Case study: a nanobody against the tRNA dimethylallyltransferase MiaA

The target is MiaA from Gammaproteobacteria, the enzyme that attaches a dimethylallyl group to adenosine 37 of certain tRNAs; the chain used here may be one domain of it. The binder is a nanobody. Both chains are numbered sequentially from their first residue.

Target sequence: PKAIFLMGPTASGKTALAIELRKILPVELISVDSARIYKGMDIGTAKPNAEELLAAPHRLLDIRDPSQAYSAADFRRDALAEMADITAAGRIPLLVGGTMLYFKALLEGLSPLP

Starting binder sequence: QVQLQESGGGLVQAGGSLRLSCAASGSIYSIQASGWYRQAPGKEREFVATITSDGRTNYADSVKGRFTISRDNAKNTVYLQMNSLKPEDTAVYYCAVNARLPSRPLRGDVYWGQGTQVTVSS

A model of the two together, with the target as the first chain:
Amino acid sequence: PKAIFLMGPTASGKTALAIELRKILPVELISVDSARIYKGMDIGTAKPNAEELLAAPHRLLDIRDPSQAYSAADFRRDALAEMADITAAGRIPLLVGGTMLYFKALLEGLSPLP
Amino acid sequence: QVQLQESGGGLVQAGGSLRLSCAASGSIYSIQASGWYRQAPGKEREFVATITSDGRTNYADSVKGRFTISRDNAKNTVYLQMNSLKPEDTAVYYCAVNARLPSRPLRGDVYWGQGTQVTVSS
């Protein structure tokens, strides 16, 4: 299955570009950002604003209570499930974010514990 | 699935007020964002006002100071109070929400209302 990775630092214009890509490709957006996972942590995280959320829903945004851990393994599990769901619907996963550890975990998997 | 029911549109004299309501019903896990958009004949749909789940608002320049968006979380309802209405506010007003269902709590979808006509006569 195909996926598009849109990687870059916070405030690099990735969200706006992702919204524009959604207009011409059948993509669904998955947020790849270790801070944006957490509900209510909105200051300094550059989360999509209300207009951006109404233009394009983002998966894996605001899904965890800040009191609870969310590991790279948790991200890999959830992202693979969302990618499978998107692909099954005939659309293309568009992974957008700047947390390189999360991208690495998705592409390379996680090493077993010794 | 989520259904949106808009109300409060109608005909009003310039300078008057209207209050639009948009009630979201169905099985809803959470609402991430809500907004009002409008479309006048022959024009593209345009942003009017938005509100986030934590209450932060934003407005189009053309309506700032005259329109107020608010919500009642207990009723899953968003409102648009429109004061000092002008003939150029005449349009079909659409409600939109980004909502998550209990069956898919990691995925939001955007739902739109059917639209309600607002006509401001001079």
């Amino acid at each position: 299955p195909k996926a598009i990775f849109l990687m870059g630092p916070t405030a690099s214009g990735k969200t706006a570009l992702a919204i524009e890509l959604r207009k011409i490709l059948p993509v669904e957006l998955i947020s790849v950002d270790s801070a944006r996972i957490y509900k209510g942590m909105d200051i300094g995280t550059a989360k999509p604003n209300a207009e951006e959320l109404l233009a394009a829903p983002h998966r894996l945004l605001d899904i965890r209570d800040p009191s609870q851990a969310y590991s790279a393994a948790d991200f890999r599990r959830d992202a693979l499930a969302e990618m499978a769901d998107i692909t099954a619907a005939g659309r293309i996963p568009l992974l957008v974010g700047g947390t390189m550890l999360y991208f690495k975990a998705l592409l390379e998997g996680l090493s077993p514990l010794p | 699935q989520v259904q949106l029911q808009e109300s409060g549109g109608g005909l009003v004299q310039a300078g008057g007020s209207l209050r639009l309501s948009c009630a979201a019903s169905g099985s809803i896990y959470s609402i991430q964002a809500s907004g009002w958009y409008r479309q006048a004949p022959g024009k593209e749909r345009e942003f009017v006002a938005t509100i986030t789940s934590d209450g932060r608002t934003n407005y189009a320049d053309s309506v700032k100071g005259r329109f107020t968006i608010s919500r009642d979380n207990a009723k899953n309802t968003v409102y648009l109070q429109m004061n000092s209405l002008k003939p150029e506010d005449t349009a079909v007003y659409y409600c939109a929400v980004n909502a998550r269902l209990p069956s898919r709590p990691l995925r939001g979808d955007v739902y739109w209302g059917q639209g309600t006509q607002v006509t401001v006569s001079s």

All structures and binding outcomes described here are computed, not measured.

The starting binder is modelled against a target helix that presents Ala50, Glu51, Leu53 and Leu54, and against the nearby loop from Pro57 to Asp62. Binder Ala33 packs on Ala50, Leu53 and Leu54, with framework residues Tyr37 and Phe47 beside it. In the second binding loop, Asn58 hydrogen-bonds to Glu51, while Asp54 sits near the like-charged Asp42. In the third, Leu106 packs on Leu60, Ile63 and Asp78, and Arg107 pairs with Asp85 but lies close to Arg59. This design is the first baseline.

The first candidate has methionine in place of Gln32, leucine in place of Asn58 and glycine in place of Leu106. Gln32 only grazes Leu53, Leu61 and Asp62; Asn58 and Leu106 make the contacts described above. As far as binding the target goes, the trio is predicted to be detrimental, and the baseline stands. Met32 packs on Asp62, but Leu58 merely brushes Asn49 and Glu51, and Gly106 has little hold on Leu60 and Ile63. Leucine's side chain cannot hydrogen-bond to Glu51 and glycine has no side chain to pack, so either loss may contribute.

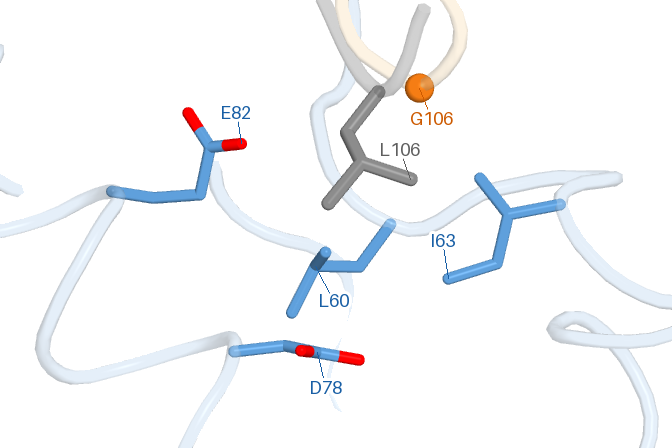
Close-up of glycine in place of binder Leu106, near target Leu60, Ile63, Asp78 and Glu82, with the old side chain gray, the new one orange and the target's residues blue. These views use one predicted model apiece and draw its polar contacts as dashes; the text counts only contacts that most of the models share.

The next candidate puts valine in place of Thr52, which packs on Ala50, isoleucine in place of Leu106 and aspartate in place of Arg107. Binding to the target drops, per model, and none of the three is kept. The complex has no reliable predicted placement, so new contacts cannot be read. One plausible factor is charge: aspartate would bring a negative group towards Asp85, where arginine offers a positive one.

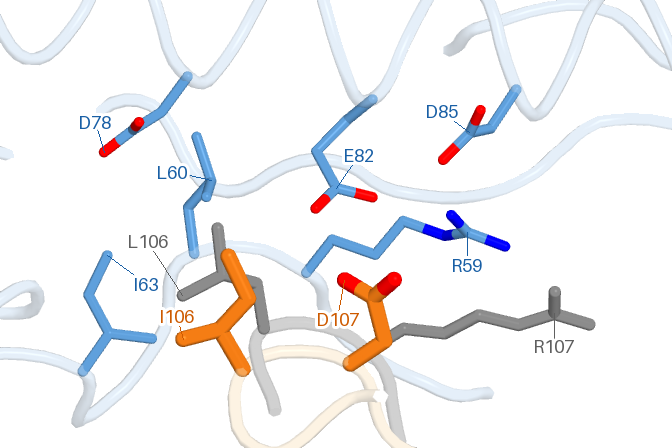
Close-up of isoleucine in place of Leu106 and aspartate in place of Arg107, near target Arg59, Leu60, Ile63, Asp78, Glu82 and Asp85.

Another candidate carries aspartate in place of Tyr29, which grazes target Lys39, leucine in place of Gln32, and tryptophan in place of Ala33, which packs on the helix. What this set does, basically, is reduce predicted binding by a large margin; the baseline is unchanged. Again the model settles on no dependable pose. Tryptophan is far bulkier than alanine and may not fit in so close a contact.

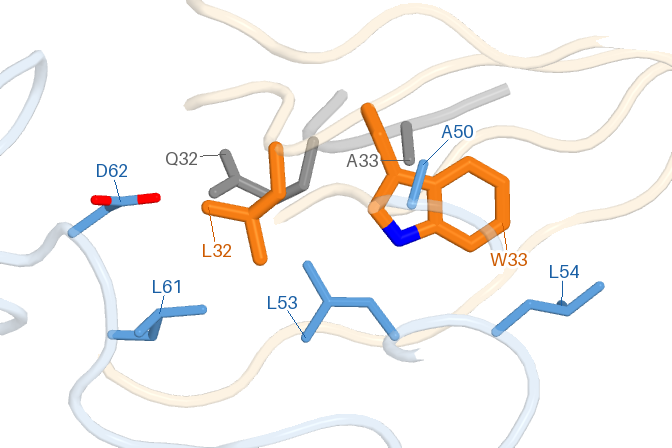
Close-up of tryptophan in place of Ala33 and leucine in place of Gln32, near target Ala50, Leu53, Leu54, Leu61 and Asp62.

Next come leucine in place of Ile51, alanine in place of Arg56 and methionine in place of Leu106. Ile51 lightly touches Ala50, and Arg56 lightly touches Asp42. Honestly, this mutant looks like a wash in the predictions, and the replacements are not carried forward. Leu51 still brushes Ala50, Ala56 has no lasting contact, and Met106 packs on Ile63 alone, while Arg107 gains a salt bridge with Glu82. Methionine, also nonpolar, probably preserves part of leucine's role.

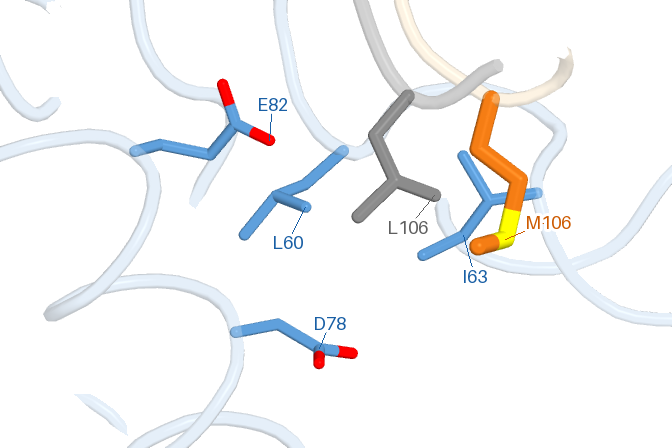
Close-up of methionine in place of Leu106, near target Leu60, Ile63, Asp78 and Glu82.

The following candidate combines methionine in place of Gln32, valine in place of Asp54 and serine in place of Arg107. The last two remove both like-charge approaches, to Asp42 and Arg59, but also the salt bridge with Asp85. This variant is predicted to bind the target more tightly than the baseline, and all three replacements are carried forward. Met32 packs on Asp62, Val54 skims Asp42, and Ser107 packs on Arg59, although Arg104 now comes near Arg59. Relief of charge repulsion is a likely reason, though the three effects are not separated.

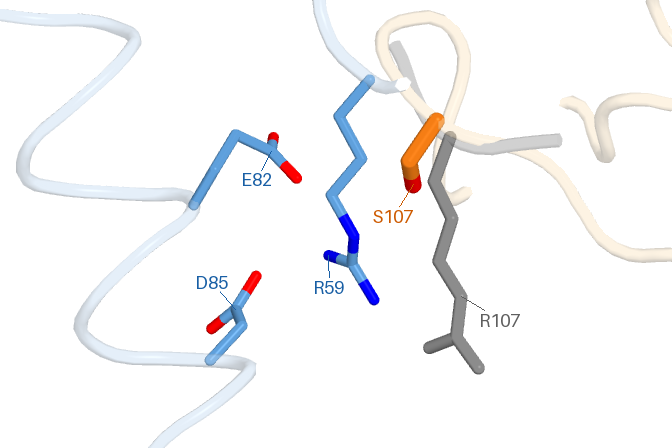
Close-up of serine in place of Arg107, near target Arg59, Glu82 and Asp85.

On this new baseline, valine replaces Tyr29, proline replaces Ser34 and aspartate replaces Thr52. Tyr29 has no lasting target contact, and Ser34 and Thr52 lightly touch Leu54 and Ala50. As far as binding goes, the set is predicted to be strongly detrimental and is dropped. No trustworthy arrangement emerges. A charged aspartate facing nonpolar Ala50 is one plausible problem.

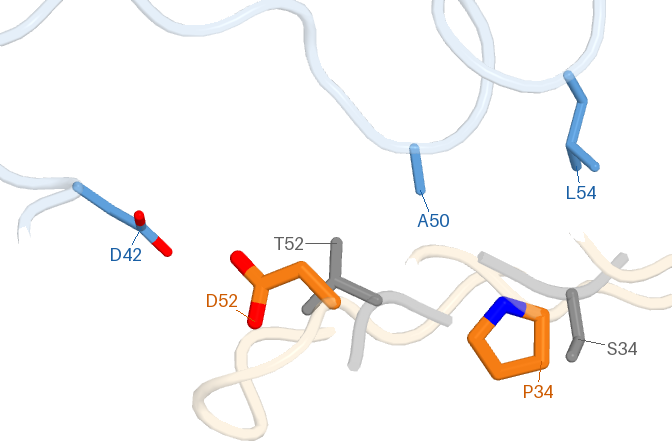
Close-up of aspartate in place of Thr52 and proline in place of Ser34, near target Asp42, Ala50 and Leu54.

A further candidate has glycine in place of Ser34, serine in place of Asn58, which hydrogen-bonds to Glu51, and histidine in place of Gly108, which grazes Pro57. Binding drops, per model, and the baseline remains. His108 hydrogen-bonds to the backbone of target His58 through both its backbone and its side chain, and packs on Leu61; Asn98 also packs on Leu53. Gly34 still skims Leu54, but Ser58 has no steady partner. Serine's shorter side chain may cost the Glu51 bond, a loss the gains do not appear to offset.

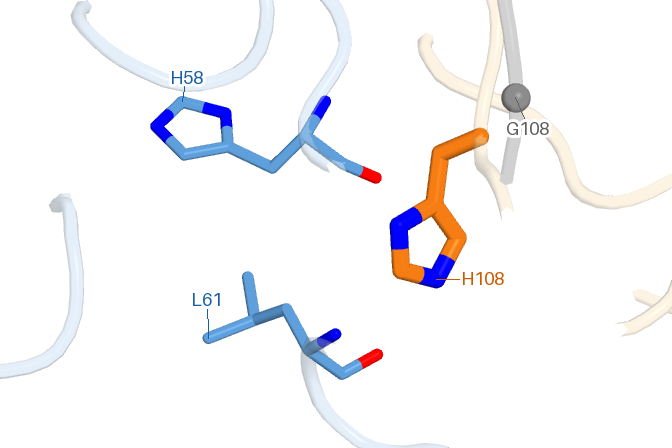
Close-up of histidine in place of Gly108, near target His58 and Leu61.

Leucine in place of Thr50, isoleucine in place of Leu106 and asparagine in place of Ser107 form the next candidate. The old residues pack on Ala50, on Leu60, Ile63 and Asp78, and on Arg59 respectively. What the trio does, basically, is sharply reduce predicted binding, so it is set aside. The interface cannot be placed with confidence, and the contacts therefore offer no explanation.

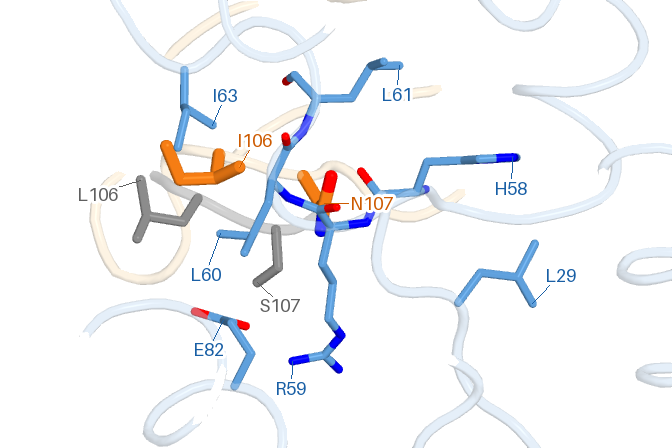
Close-up of isoleucine in place of Leu106 and asparagine in place of Ser107, laid onto the earlier pose, near target residues including Arg59, Leu60, Leu61, Ile63 and Glu82.

Now glutamine replaces Met32, threonine replaces Ser34 and asparagine replaces Thr50. Met32 packs on Asp62, Ser34 grazes Leu54 and Thr50 packs on Ala50. Honestly, this mutant looks like a step backward in the predictions, and the baseline is retained. Gln32 touches Leu53, Leu61 and Asp62 only lightly, while Thr34 and Asn50 keep the old contacts. Elsewhere, Tyr37 loses Leu54, Phe47 loses Glu51, and Asn58 loses its bond to Glu51. This looser grip on the helix fits the decline, but its source among the three is unclear.

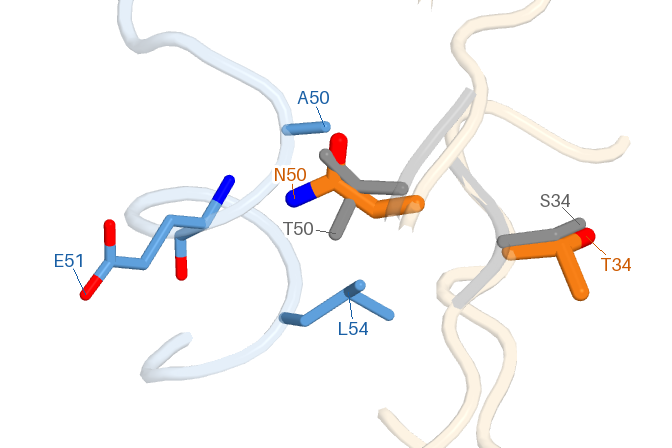
Close-up of asparagine in place of Thr50 and threonine in place of Ser34, near target Ala50, Glu51 and Leu54.

The next candidate has tyrosine in place of Ile51, histidine in place of Arg100 and tryptophan in place of Asp109. Ile51 brushes Ala50, Arg100 hydrogen-bonds to the backbone of His58, Leu61 and Asp62, and Asp109 grazes Pro57. The variant is predicted to bind far less tightly than the baseline, which stays. Trp109 packs on Pro57, and Leu106 and Ser107 gain contacts with Glu82. Yet His100 keeps only the Leu61 bond, Asn58 loses Glu51 and Val110 loses Pro57. Histidine's shorter reach is a possible reason.

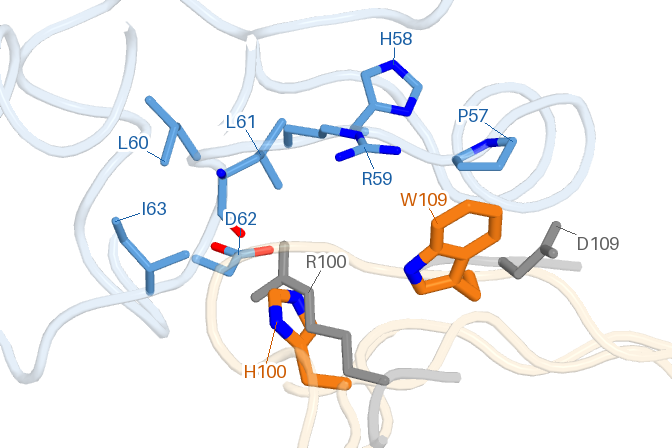
Close-up of histidine in place of Arg100 and tryptophan in place of Asp109, near target residues including Pro57, His58, Leu61 and Asp62.

Leucine in place of Asn58 and glycine in place of Leu106 return, now with tyrosine in place of Gly108. The old residues bond to Glu51, pack around Leu60 and Ile63, and graze Pro57. As far as binding goes, the combination is predicted to be strongly beneficial, and all three replacements join the baseline. The pose shifts. Leu58 packs on Asn49, and Gly106 makes a backbone hydrogen bond to Arg59. Tyr108 packs on Pro57 and Arg59, with backbone bonds to Arg22 and Glu28. Met32 moves from Asp62 to Leu53, Pro57 and His58, while Ala33 keeps Leu54 only. Tyrosine's broad aromatic ring probably helps, though no variant isolates it.

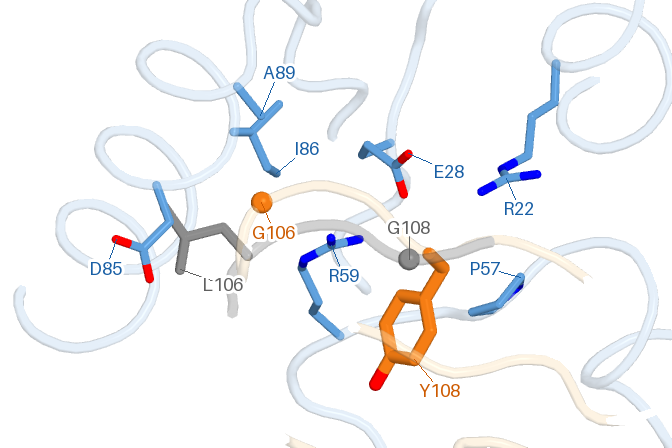
Close-up of glycine in place of Leu106 and tyrosine in place of Gly108, with the old binder laid onto the new pose, near target residues including Arg22, Glu28, Pro57 and Arg59.

From here, one candidate puts alanine in place of Thr57, which grazes Ala50, valine in place of Leu58, and asparagine in place of Gly106. Binding drops steeply, per model, and the set is discarded. Ala57 and Val58 hold no steady contact. Asn106 packs on Leu60 and Ile63, with a backbone-to-backbone bond to Leu60. The pose shifts again: Met32 leaves Pro57 and His58 for Leu61 and Asp62, and Ala33 trades Leu54 for Ala50. Valine, shorter than leucine, may fail to reach Asn49.

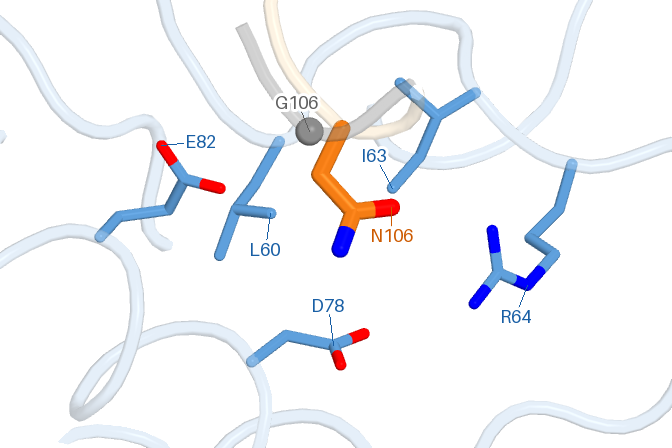
Close-up of asparagine in place of Gly106, with the old binder laid onto the new pose, near target Leu60, Ile63, Arg64, Asp78 and Glu82.

Phenylalanine in place of Arg56, isoleucine in place of Asn98 and isoleucine in place of Gly106 come next. Arg56 now forms salt bridges with Asp42 and Asp62 and hydrogen-bonds to the backbone of Pro48; Asn98 bonds to the backbone of Leu54 and packs on Leu54 and Pro57. What the set does, basically, is greatly reduce predicted binding, and the baseline stands. The pose is too uncertain to interpret in detail, but phenylalanine has no charge with which to replace the salt bridges.

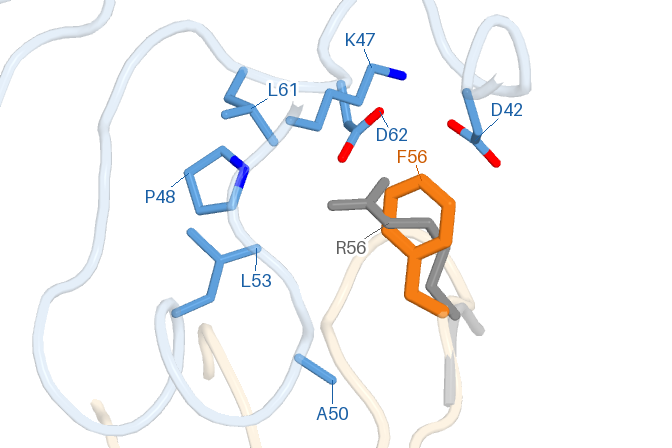
Close-up of phenylalanine in place of Arg56, laid onto the earlier pose, near target residues including Asp42, Lys47, Pro48 and Asp62.

Another candidate has serine in place of Thr52, which packs on Ala50, asparagine in place of Gly106, and glycine in place of Ser107, which hydrogen-bonds to Glu28. Honestly, it looks like a large step backward in the predictions, and nothing is kept. Ser52 only skims Ala50, and Gly107 touches the loop lightly. Asn106 again bonds to Leu60 and packs on Leu60 and Ile63, and Met32 again moves to Leu61 and Asp62. Thr50 also loses its bond to the backbone of Glu51. Glycine has no side chain to restore the Glu28 bond, which may contribute.

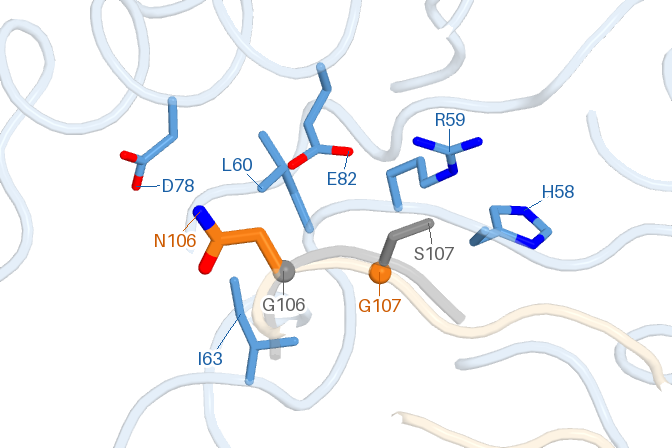
Close-up of asparagine in place of Gly106 and glycine in place of Ser107, with the old binder laid onto the new pose, near target residues including His58, Arg59, Leu60 and Ile63.

Threonine then replaces Ala33, which packs on Leu54, lysine replaces Asn98, and phenylalanine replaces Tyr108. The variant is predicted to bind far less tightly than the baseline, which is unchanged. With no firm pose, the cause stays open; lysine's added positive charge near Arg22 is one possibility.

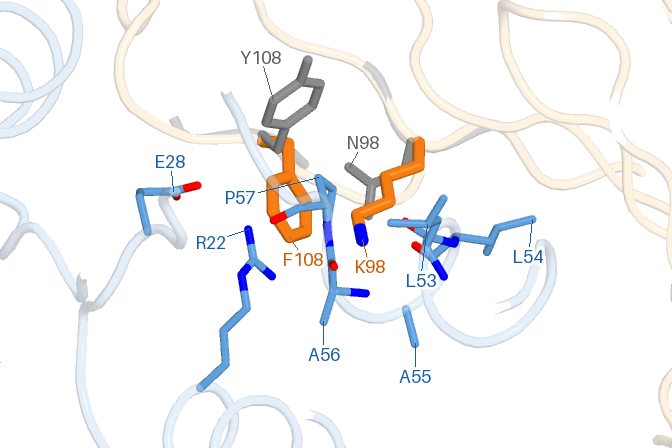
Close-up of lysine in place of Asn98 and phenylalanine in place of Tyr108, laid onto the earlier pose, near target residues including Arg22, Glu28, Leu54 and Pro57.

The next candidate has arginine in place of Pro102, which has no steady contact, asparagine in place of Arg104, which packs on Ala89 and bonds to its backbone, and glutamine in place of Val110, which grazes Leu54. As far as binding goes, the trio is predicted to be beneficial, and it is carried forward. Arg102 still touches nothing steadily and Asn104 only brushes Ala89, but Gln110 hydrogen-bonds to the backbone of Leu54. Ala33 also regains Leu53, and Pro105 makes a backbone bond to Arg59. Glutamine's polar side chain, unlike valine's, can form such a bond, a likely but unisolated benefit.

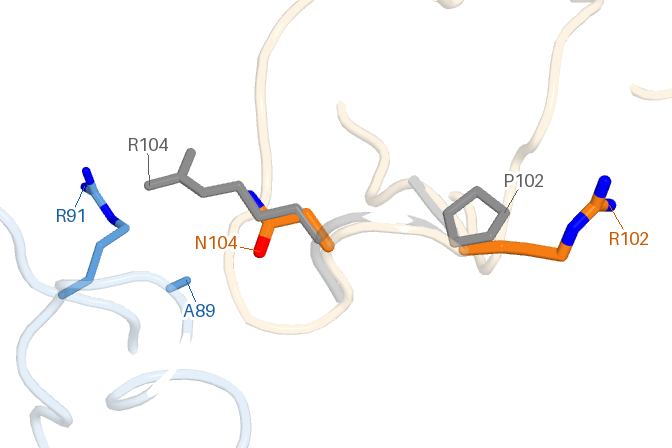
Close-up of asparagine in place of Arg104 and arginine in place of Pro102, near target Ala89 and Arg91.

On that baseline, aspartate replaces Met32, which packs on Leu53, Pro57 and His58, arginine replaces Asn98, and arginine replaces Ser107, which lightly touches Glu28, Arg59, Ala89 and Arg91. Binding drops sharply, per model, and the replacements are rejected. Asp32 keeps only Pro57. Arg98 retains the Leu54 contacts and adds a bond to the backbone of Ala55, but lies near Arg22, as Arg107 does near Arg91. Thr52 gains Leu53, while Ala33 loses it, Arg56 loses its Asp42 salt bridge and Pro105 its Arg59 bond. Repulsion between like charges is a probable contributor.

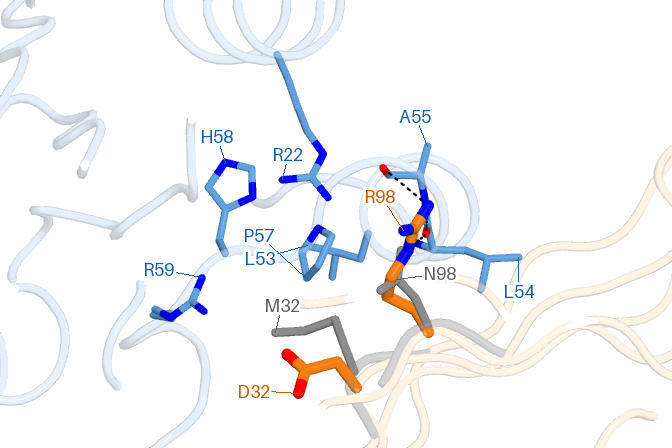
Close-up of arginine in place of Asn98 and aspartate in place of Met32, near target residues including Arg22, Leu53, Leu54, Pro57 and His58.

The overall best is therefore the baseline that entered this last comparison, with Met32, Val54, Leu58, Arg102, Asn104, Gly106, Ser107, Tyr108 and Gln110 in place of the starting residues. It is predicted to bind far better than the starting design.

Best binder sequence: QVQLQESGGGLVQAGGSLRLSCAASGSIYSIMASGWYRQAPGKEREFVATITSVGRTLYADSVKGRFTISRDNAKNTVYLQMNSLKPEDTAVYYCAVNARLRSNPGSYDQYWGQGTQVTVSS

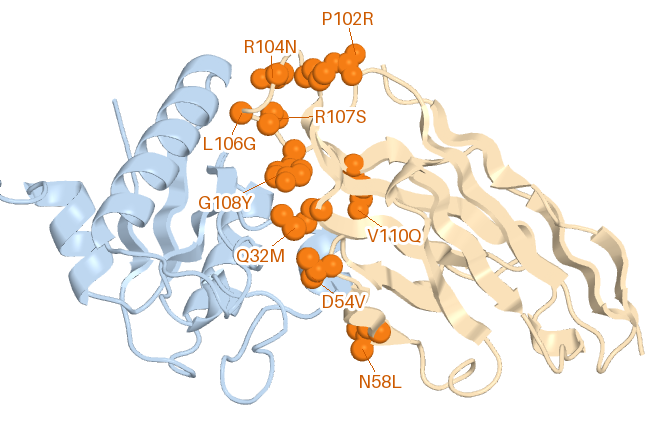
The whole complex, with the target pale blue, the binder pale orange and the side chains that differ from the start shown as orange spheres.

Taken together, the predictions favor a binder that sets small and nonpolar side chains against the helix and the Pro57 loop. Position 33 favors alanine; tryptophan and threonine both appear in much weaker candidates. Position 32 favors methionine in the shifted pose, and threonine is the best-supported choice at 50 and 52. At 58, leucine suits the shifted pose, whereas asparagine serves the original one.

Polar and charged groups pay where they have a partner. Asn98 serves Leu54 and Pro57, and isoleucine, lysine and arginine there all accompany large losses. Arg56 matters once it pairs with Asp42 and Asp62, although alanine is tolerated in the original pose. Arg100, which ends in a salt bridge with Glu82, also seems worth keeping, and Gln110 is a promising partner for Leu54.

In the third loop, Tyr108 offers an aromatic surface to Pro57 and Arg59. Gly106 works beside it, but not in the first candidate, so its value depends on context; asparagine and isoleucine fare poorly there. A small serine is favored at 107. The main things to avoid are positive charge near Arg22, Arg59 and Arg91, negative charge near Asp42, and bulk at position 33. Because the replacements are tested in groups, these remain preferences, not proven single effects.